Mutating a nanobody against a halobacterial acylphosphatase

The target was an acylphosphatase from Halobacteria, with this sequence: MSDSSRTRAHVYVSGHVQGVYYRATTRDTARDLGVDGWVKNLSDGRVEAVFEGPRDDVESMVQWCHDGSPMASVDDVDVTYEDPKGETGFRVER

The starting binder was a nanobody (VHH) of 122 residues: EVQLVESGGGLVQPGGSLRLSCAASGFHFFVFMMSWVRQAPGKGLEWVADITNAGSKKYYVDSVKGRFTISRDNAKKSLYLQMNSLRAEDTAVYYCARVVYDSRGRAYYDHRGQGTLVTVSS

The two are predicted to dock like this:
């Protein structure tokens, strides 16, 4: 049986990742995969995201972050796994 | 149940062309960077080309630059390698490979197909 228990990944993405549609593309990809959570820009130039859902889908989102949006240049993806917090839907945060 | 199936190999004369295909199933193809790698008789694996998830960036080993083009069609879950101006040294089994990243951000291939043989000979 595929692992469908809920997982939560907390991700920080470094590189040329702001001003390149990274947040909008993350939201669209997460919605396509049925992954809940949010994404936002940080003042230090990074992107922060959380992904919550079935483990395989969350892991796919984490893998996606390494390439990101077409114009992004990702230098690092820092991932921490946390207990689920009941995210519903996927949104861009401020 | 990740599956990658290569096709399009064959016998071709030097200077000729071939187009390789790789059919993917069992995973969200559009998420992943993909590669072509090859293995010449009696040699180890050689990286040939990479393409990012959306296809916006492509990278090639120097020996094939200007002759080979990697591409993908995410709607068809397919990866391609157009090989032009083929040379005897391009003779190899060509494999489609999925790129993944470990917890330290290091890339590796976690799946590849059975391969398709390309022979360049007079």

The site on the target comprised helical residues (Thr29, Asp32, Leu33, Asp57, Ser60, Gln63, Trp64, His66 and Asp67), loop residues from Gly68 to Ser73, and the strand residues Asp76 and Val77. In the starting model, the binder's CDR1 lay against the helical surface, CDR2 met Asp67 and the loop after it, and CDR3 rested on Gln63 and His66. Residues are numbered sequentially along each chain, without an antibody numbering scheme.

All structures and binding effects described here were predicted by computation, and none is an experimental finding. Each candidate was made from the best design so far, called the reference, and compared with it.

1. Y101F removed the hydroxyl from Tyr101 in CDR3, which packed against target His66 and hydrogen-bonded through its backbone to target Gln63. The candidate was inferior by the score, and the starting design remained the reference. Phe101 kept both interactions, as might be expected when neither the ring nor the backbone changes, so the contacts did not explain the decline.

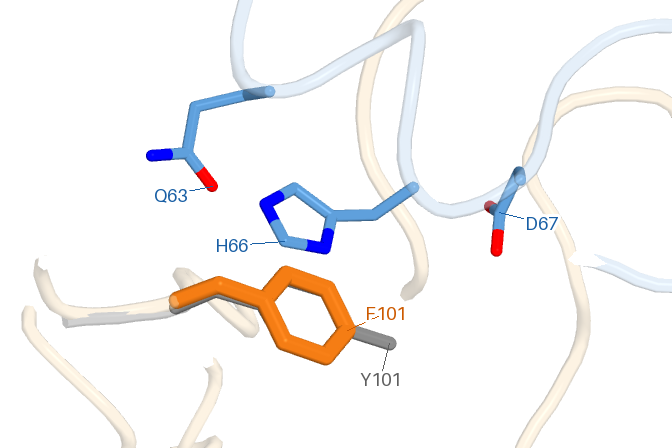
Y101F is shown beside target Gln63, His66 and Asp67, with the old side chain in gray, the new one in orange and the target residues in blue. Here and below, any dashes link polar atoms that lie close in one sampled model; the text goes by what most predictions agree on, which may be fewer bonds.

2. V31N put a polar amide in place of Val31 in CDR1, whose branched side chain nestled against target Ser60, Gln63 and Trp64. The mutation was predicted to weaken binding greatly and was dropped. The variant could not be placed on the target with confidence, so its contacts were uncertain. Valine probably suited a partly buried spot beside the tryptophan ring, where an amide would have to shed water without finding good hydrogen-bond partners in return.

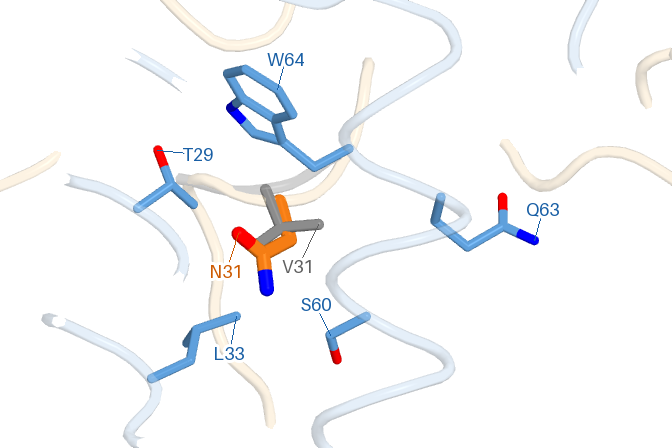
V31N is laid onto the earlier design's pose, among target Thr29, Leu33, Ser60, Gln63 and Trp64.

3. N53H introduced an imidazole ring into CDR2. The original Asn53 lay against target Asp67, bonded to it through its own backbone, and also made a hydrogen bond to the backbone of target Gly68. The calculation strongly disfavored this candidate, and asparagine stayed. His53 preserved those interactions, added hydrogen bonds to target Trp64 and Asp67, and pressed against Trp64 and Gly68. Elsewhere, however, binder Phe30 lost contact with target Thr29, and binder Lys57 lost its hydrogen bond to target Ser73. The ring may have shifted the binder's seating, gaining local contacts at the expense of the wider interface.

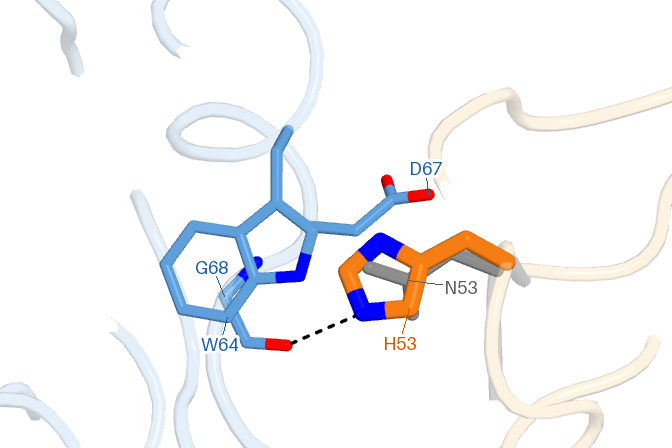
N53H is shown with target Trp64, Asp67 and Gly68.

4. A54V enlarged Ala54 in CDR2, which only grazed target Pro70. The change was predicted to be damaging and was not kept. Val54 made fuller contact with the proline, which by itself gave no reason for the result. One possibility is that a side chain branched so close to the backbone fitted this part of the binder's loop poorly.

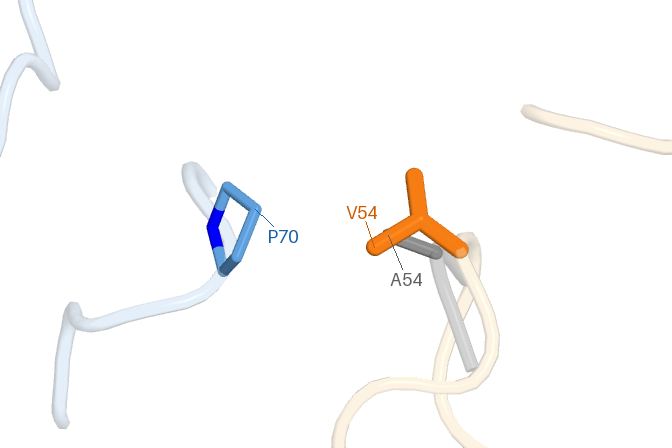
A54V is shown next to target Pro70.

5. G105N gave a side chain to Gly105 in CDR3, which had only marginal contact with target His66. This candidate was superior by the score and became the reference. Asn105 packed against His66 and formed hydrogen bonds to target Asp76 and the backbone of Val77. The gain probably came from extending the interface onto the target's strand. A short amide can both donate and accept hydrogen bonds, which makes it a natural partner for exposed backbone.

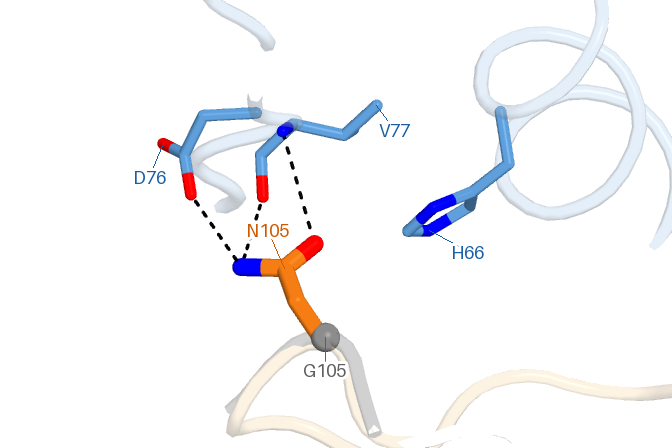
G105N is shown with target His66, Asp76 and Val77.

6. N53H was made again, now in the design carrying Asn105, where Asn53 still rested on target Asp67 and hydrogen-bonded to both Asp67 and Gly68. Binding was predicted to weaken, so the reference stood. His53 retained these interactions and leaned on target Trp64. Binder His28 regained a hydrogen bond to target Asp57 that had been present in the starting model, but binder Phe30 again parted from target Thr29. That recurring loss suggested that accommodating histidine in CDR2 disturbed the fit of CDR1.

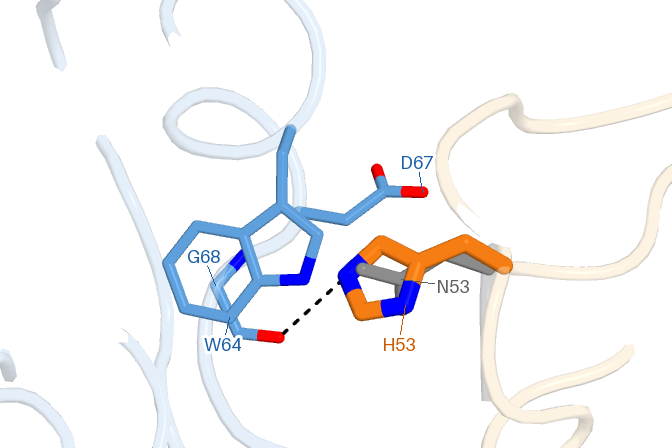
N53H is drawn alongside target Trp64, Asp67 and Gly68.

7. N105R exchanged the CDR3 asparagine, which touched target His66 and bonded to Asp76 and Val77, for a long, positively charged side chain. The calculation disfavored the exchange, and Asn105 was retained. Arg105 formed a salt bridge with target Asp76, lay along Asp75 and Asp76, and bonded to the backbone of Asp75, but it gave up His66 and Val77. An ion pair at the end of a flexible side chain was apparently worth less here than the close fit of the short amide.

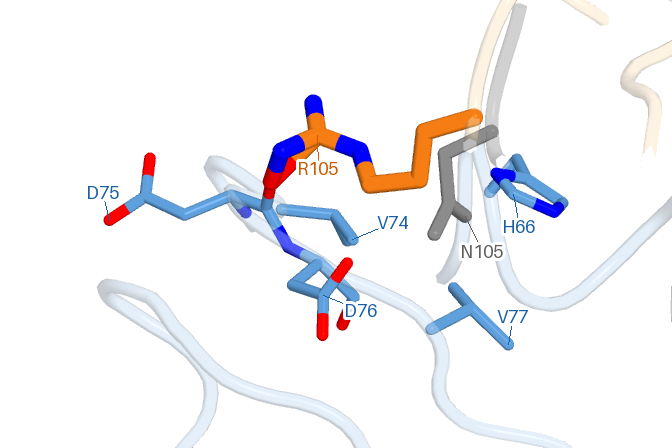
N105R is shown with target His66 and the stretch from Val74 to Val77.

8. F32Y added a hydroxyl to Phe32 in CDR1, whose ring sat against target Gln63. The mutation was predicted to be tolerated, with no clear change, and the reference kept phenylalanine. Tyr32 maintained the Gln63 contact and made a new hydrogen bond to target Ser60. Such a bond often just replaces bonds that both partners had made with water, which may be why it brought no net gain.

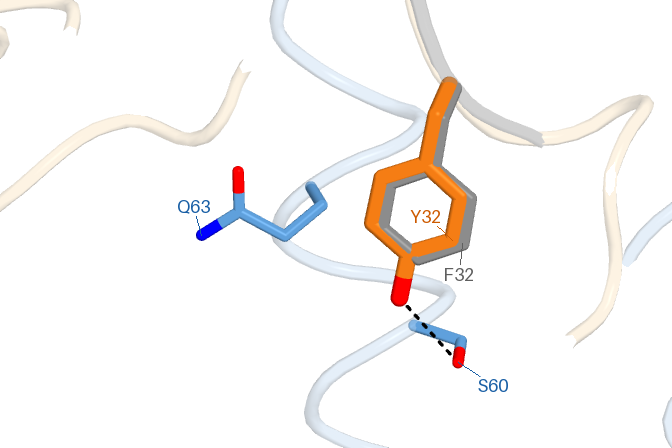
F32Y is shown beside target Ser60 and Gln63.

9. Y101G stripped the side chain from the CDR3 tyrosine, whose ring met target His66 while its backbone bonded to target Gln63. By the score, the candidate was far inferior, and it was discarded. No reliable model of the complex emerged. Glycine can in principle make the same backbone hydrogen bond, so the likelier causes were the missing ring and a more flexible loop that no longer held that backbone in position.

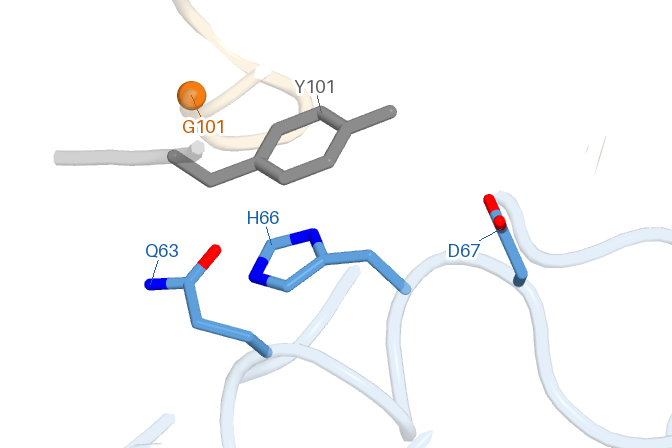
Y101G is laid onto the earlier design's pose, near target Gln63, His66 and Asp67.

10. Y101P replaced the same tyrosine, the partner of target Gln63 and His66, with conformationally restricted proline. This was predicted to be severely damaging, and Tyr101 stayed. Again the binder's placement was too uncertain for contacts to be read. Proline has neither an aromatic ring nor a backbone amide hydrogen, so it may have compromised both the His66 packing and the backbone geometry at Gln63. Together with the glycine result, this pointed to a need for a substantial side chain on an ordinary backbone.

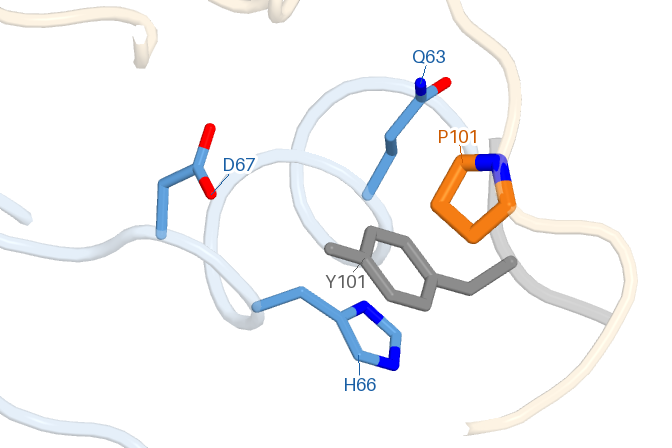
Y101P is shown with target Gln63, His66 and Asp67.

11. F30Y placed a hydroxyl on Phe30 in CDR1, which lay across target Thr29 and Leu33. The mutation was predicted to strengthen binding and joined G105N in a new reference. Tyr30 stayed against Thr29 and made a hydrogen bond to target Asp32, although the Leu33 contact was absent from this model. A charged carboxylate is a strong acceptor for a tyrosine hydroxyl, which could explain why this substitution helped when the same one at binder position 32, facing a neutral serine, did not.

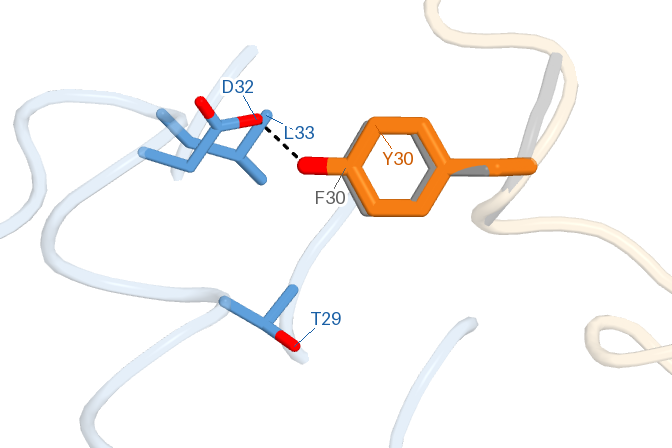
F30Y is shown with target Thr29, Asp32 and Leu33.

12. Y101F was repeated in the design containing Tyr30 and Asn105, with Tyr101 still against target His66 and bonded through its backbone to target Gln63. The candidate was about level with the reference by the score and was not adopted. Phe101 once more preserved both interactions. Since the same mutation had been inferior in the starting design, any contribution from the hydroxyl seemed to depend on context or on variation between predictions. The ring appeared to matter much more.

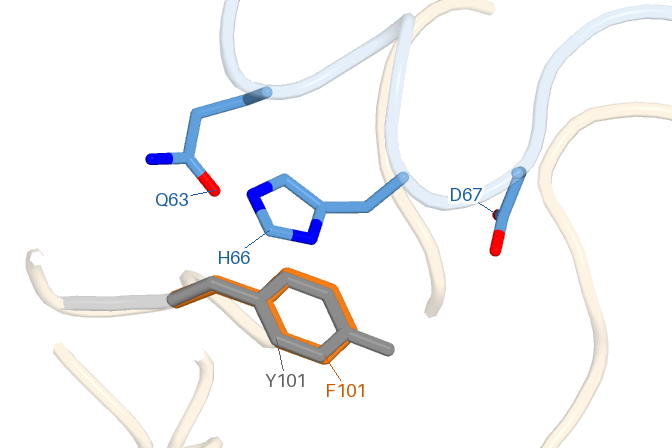
Y101F is drawn beside target Gln63, His66 and Asp67.

13. A54S added a hydroxyl to Ala54 in CDR2, which in the current reference sat against target Pro70. The calculation registered no real difference, and alanine remained. Ser54 only brushed the proline. Loosening this contact cost nothing evident and tightening it with valine had not helped, so small size probably mattered more at this position than contact with Pro70.

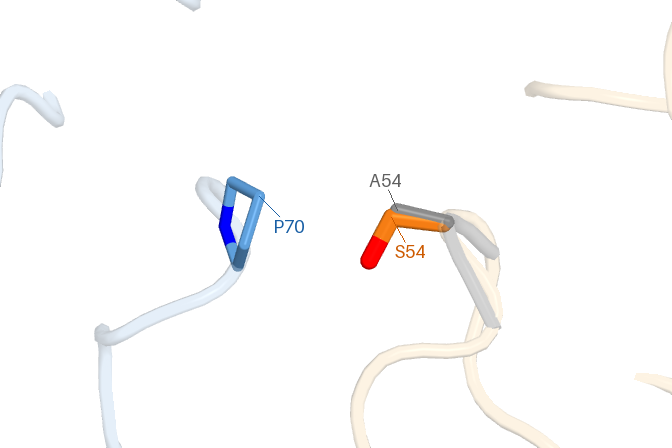
A54S is shown next to target Pro70.

14. T52I swapped Thr52 in CDR2, a neighbor in contact with target Asp67, for a larger and wholly nonpolar residue. A large loss of binding strength was predicted, and the mutation was set aside. Ile52 still touched Asp67, so the contacts alone did not account for the drop. Plausibly, the extra bulk crowded the aspartate or screened its charge from water while offering no polar group in exchange.

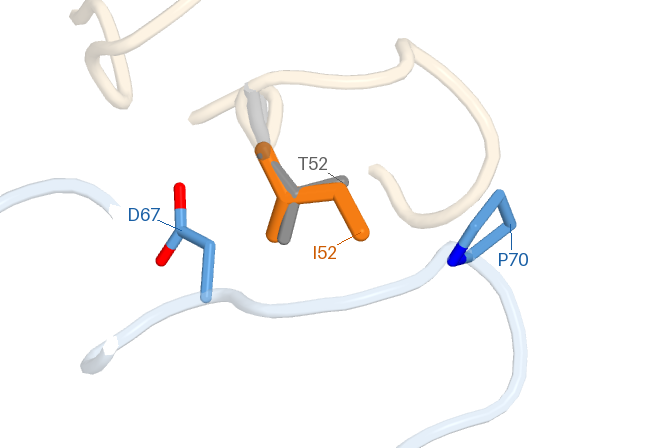
T52I is shown with target Asp67 and Pro70.

15. N53D turned the amide of Asn53, which engaged target Asp67 and the backbone of Gly68 from CDR2, into a carboxylate of nearly the same shape. The candidate proved far inferior by the score and was rejected. Asp53 kept the backbone bond to Asp67 and gained a hydrogen bond to target Trp64, but it lost the Gly68 bond and brought a negative charge close to that of Asp67. Binder Tyr30 and Lys57 lost their respective contacts with target Thr29 and Ser73, while binder His28 gained a bond to target Asp57. Charge repulsion and the loss of the amide's donor group were the likely causes.

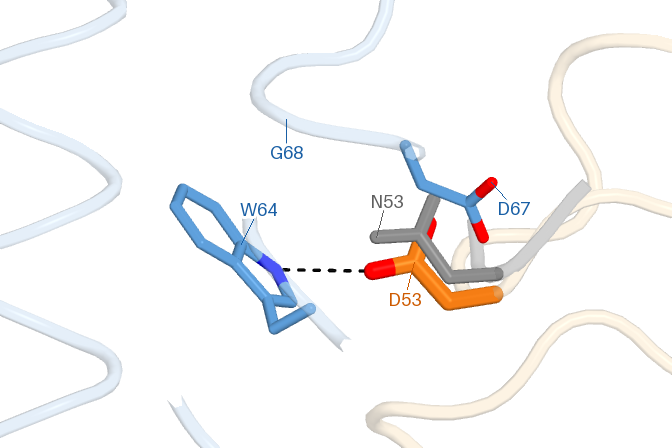
N53D is shown with target Trp64, Asp67 and Gly68.

16. M33R substituted arginine for Met33 in CDR1, another residue lying against target Asp67. The change was predicted to be advantageous, and the reference now carried it along with F30Y and G105N. Arg33 kept the packing and added a salt bridge to Asp67. Its long stem could presumably stand in for methionine, while its positive tip supplied a counter-charge to an aspartate closely surrounded by binder residues.

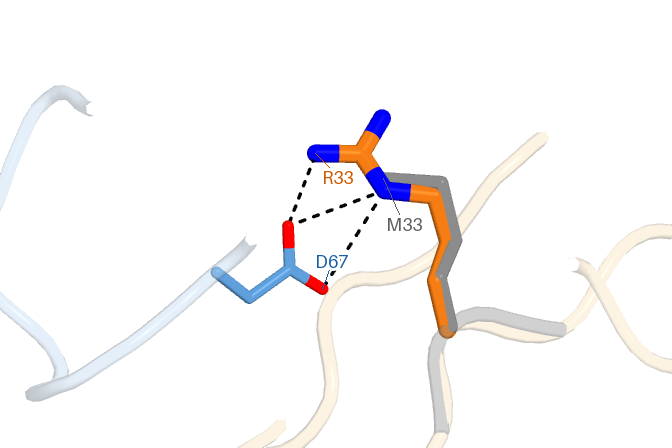
M33R is shown beside target Asp67.

17. R33Y put an aromatic ring in place of binder Arg33, which both touched target Asp67 and paired with its charge. This candidate was heavily disfavored by the calculation, leaving the reference unchanged. Tyr33 remained against Asp67 but could not form the salt bridge. Losing the charge pair probably explained part of the decline, and a broad, rigid ring may also have fitted poorly where flexible side chains had sat.

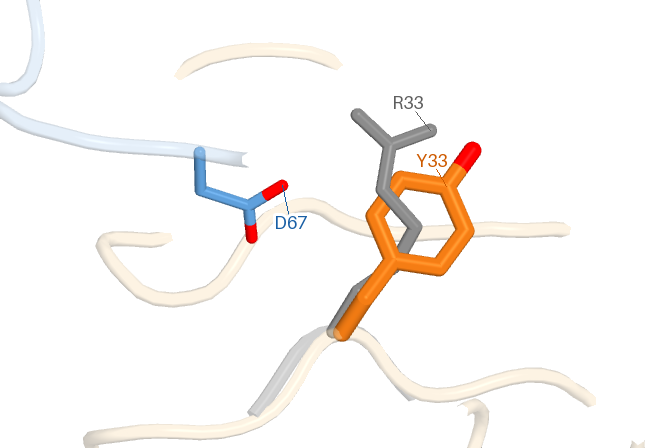
R33Y is drawn with target Asp67.

18. R33L replaced the same arginine, the salt-bridge partner of target Asp67, with a shorter aliphatic residue. The mutation was predicted to weaken binding, and Arg33 was kept. Leu33 offered packing alone, as methionine and tyrosine had. Every residue tried at this position touched Asp67, so arginine's advantage most likely lay in its charge. The penalty was milder than with tyrosine, perhaps because leucine was easier to accommodate.

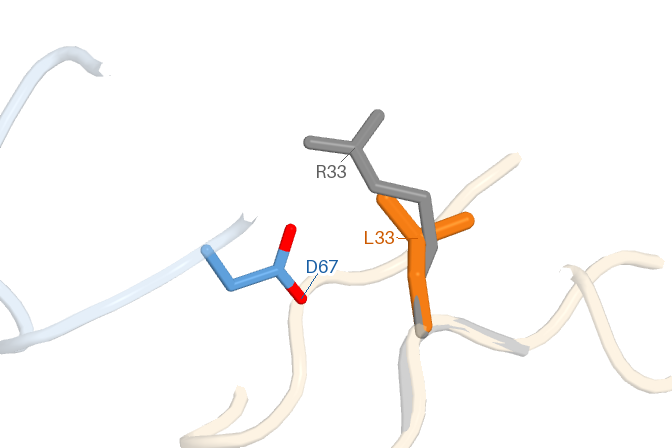
R33L is shown next to target Asp67.

19. N53Q lengthened Asn53 in CDR2 by a methylene group, keeping an amide at the position that met target Asp67 and Gly68. It was predicted to be highly damaging and was not carried forward. Gln53 held on to the original interactions, packed against target Trp64 and bonded to its backbone, yet binder Tyr30 came away from target Thr29. Histidine, aspartate and glutamine had each gained contact with Trp64 while that same CDR1 contact was lost. Asparagine's particular length and neutral amide seemed to let both binder loops settle at once.

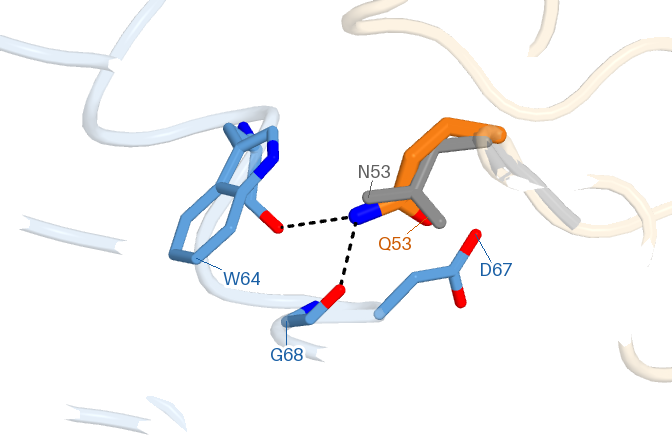
N53Q is shown with target Trp64, Asp67 and Gly68.

The best design overall was candidate 16, which carried F30Y+M33R+G105N. It was far superior to the starting nanobody by the score, and its interface was predicted with confidence.

Its sequence was: EVQLVESGGGLVQPGGSLRLSCAASGFHFYVFRMSWVRQAPGKGLEWVADITNAGSKKYYVDSVKGRFTISRDNAKKSLYLQMNSLRAEDTAVYYCARVVYDSRNRAYYDHRGQGTLVTVSS

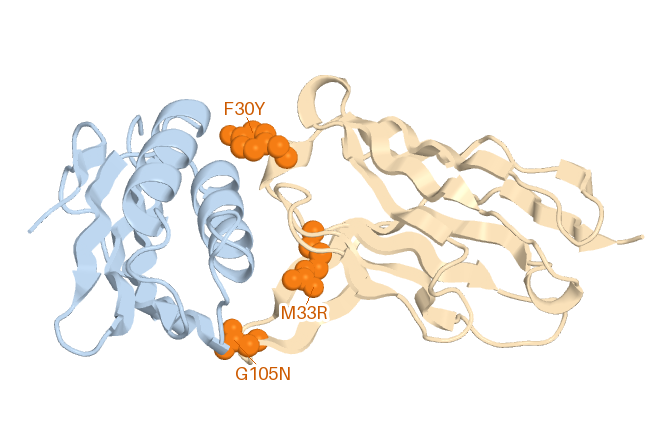
The whole final complex is shown with the target in pale blue, the binder in pale orange and the side chains that differ from the start as orange spheres.

The predictions favored a binder that surrounded target Asp67 with compatible chemistry: a positive arginine at position 33, a small polar threonine at 52, and an asparagine at 53 that also reached the target's Gly68 backbone. Nearby, they favored compact, nonpolar Val31, which in the final model sat against target Leu33, Ser60 and Trp64, and an aromatic residue at 101 that met target His66 while its backbone bonded to Gln63. Binder His28, Ser56, Lys57 and Val100 also made contacts, but their preferences were not tested.

Toward the edges of the site, the calculation rewarded side chains that combined packing with a well-placed hydrogen bond. In the final model, binder Tyr30 lay on target Thr29 and Leu33 and bonded to Asp32, while binder Asn105 lay on target His66 and bonded to Asp76. Binder position 32 accepted phenylalanine or tyrosine, and position 54 accepted alanine or serine.

The predictions argued against negative charge or added nonpolar bulk beside target Asp67. On the binder, they also disfavored every replacement tried for Asn53, an amide at 31, valine at 54, glycine or proline at 101, and arginine at 105. Extra contacts at the mutated residue were an unreliable guide on their own, and the favored mutations each added a complementary polar partner while leaving the rest of the interface in place.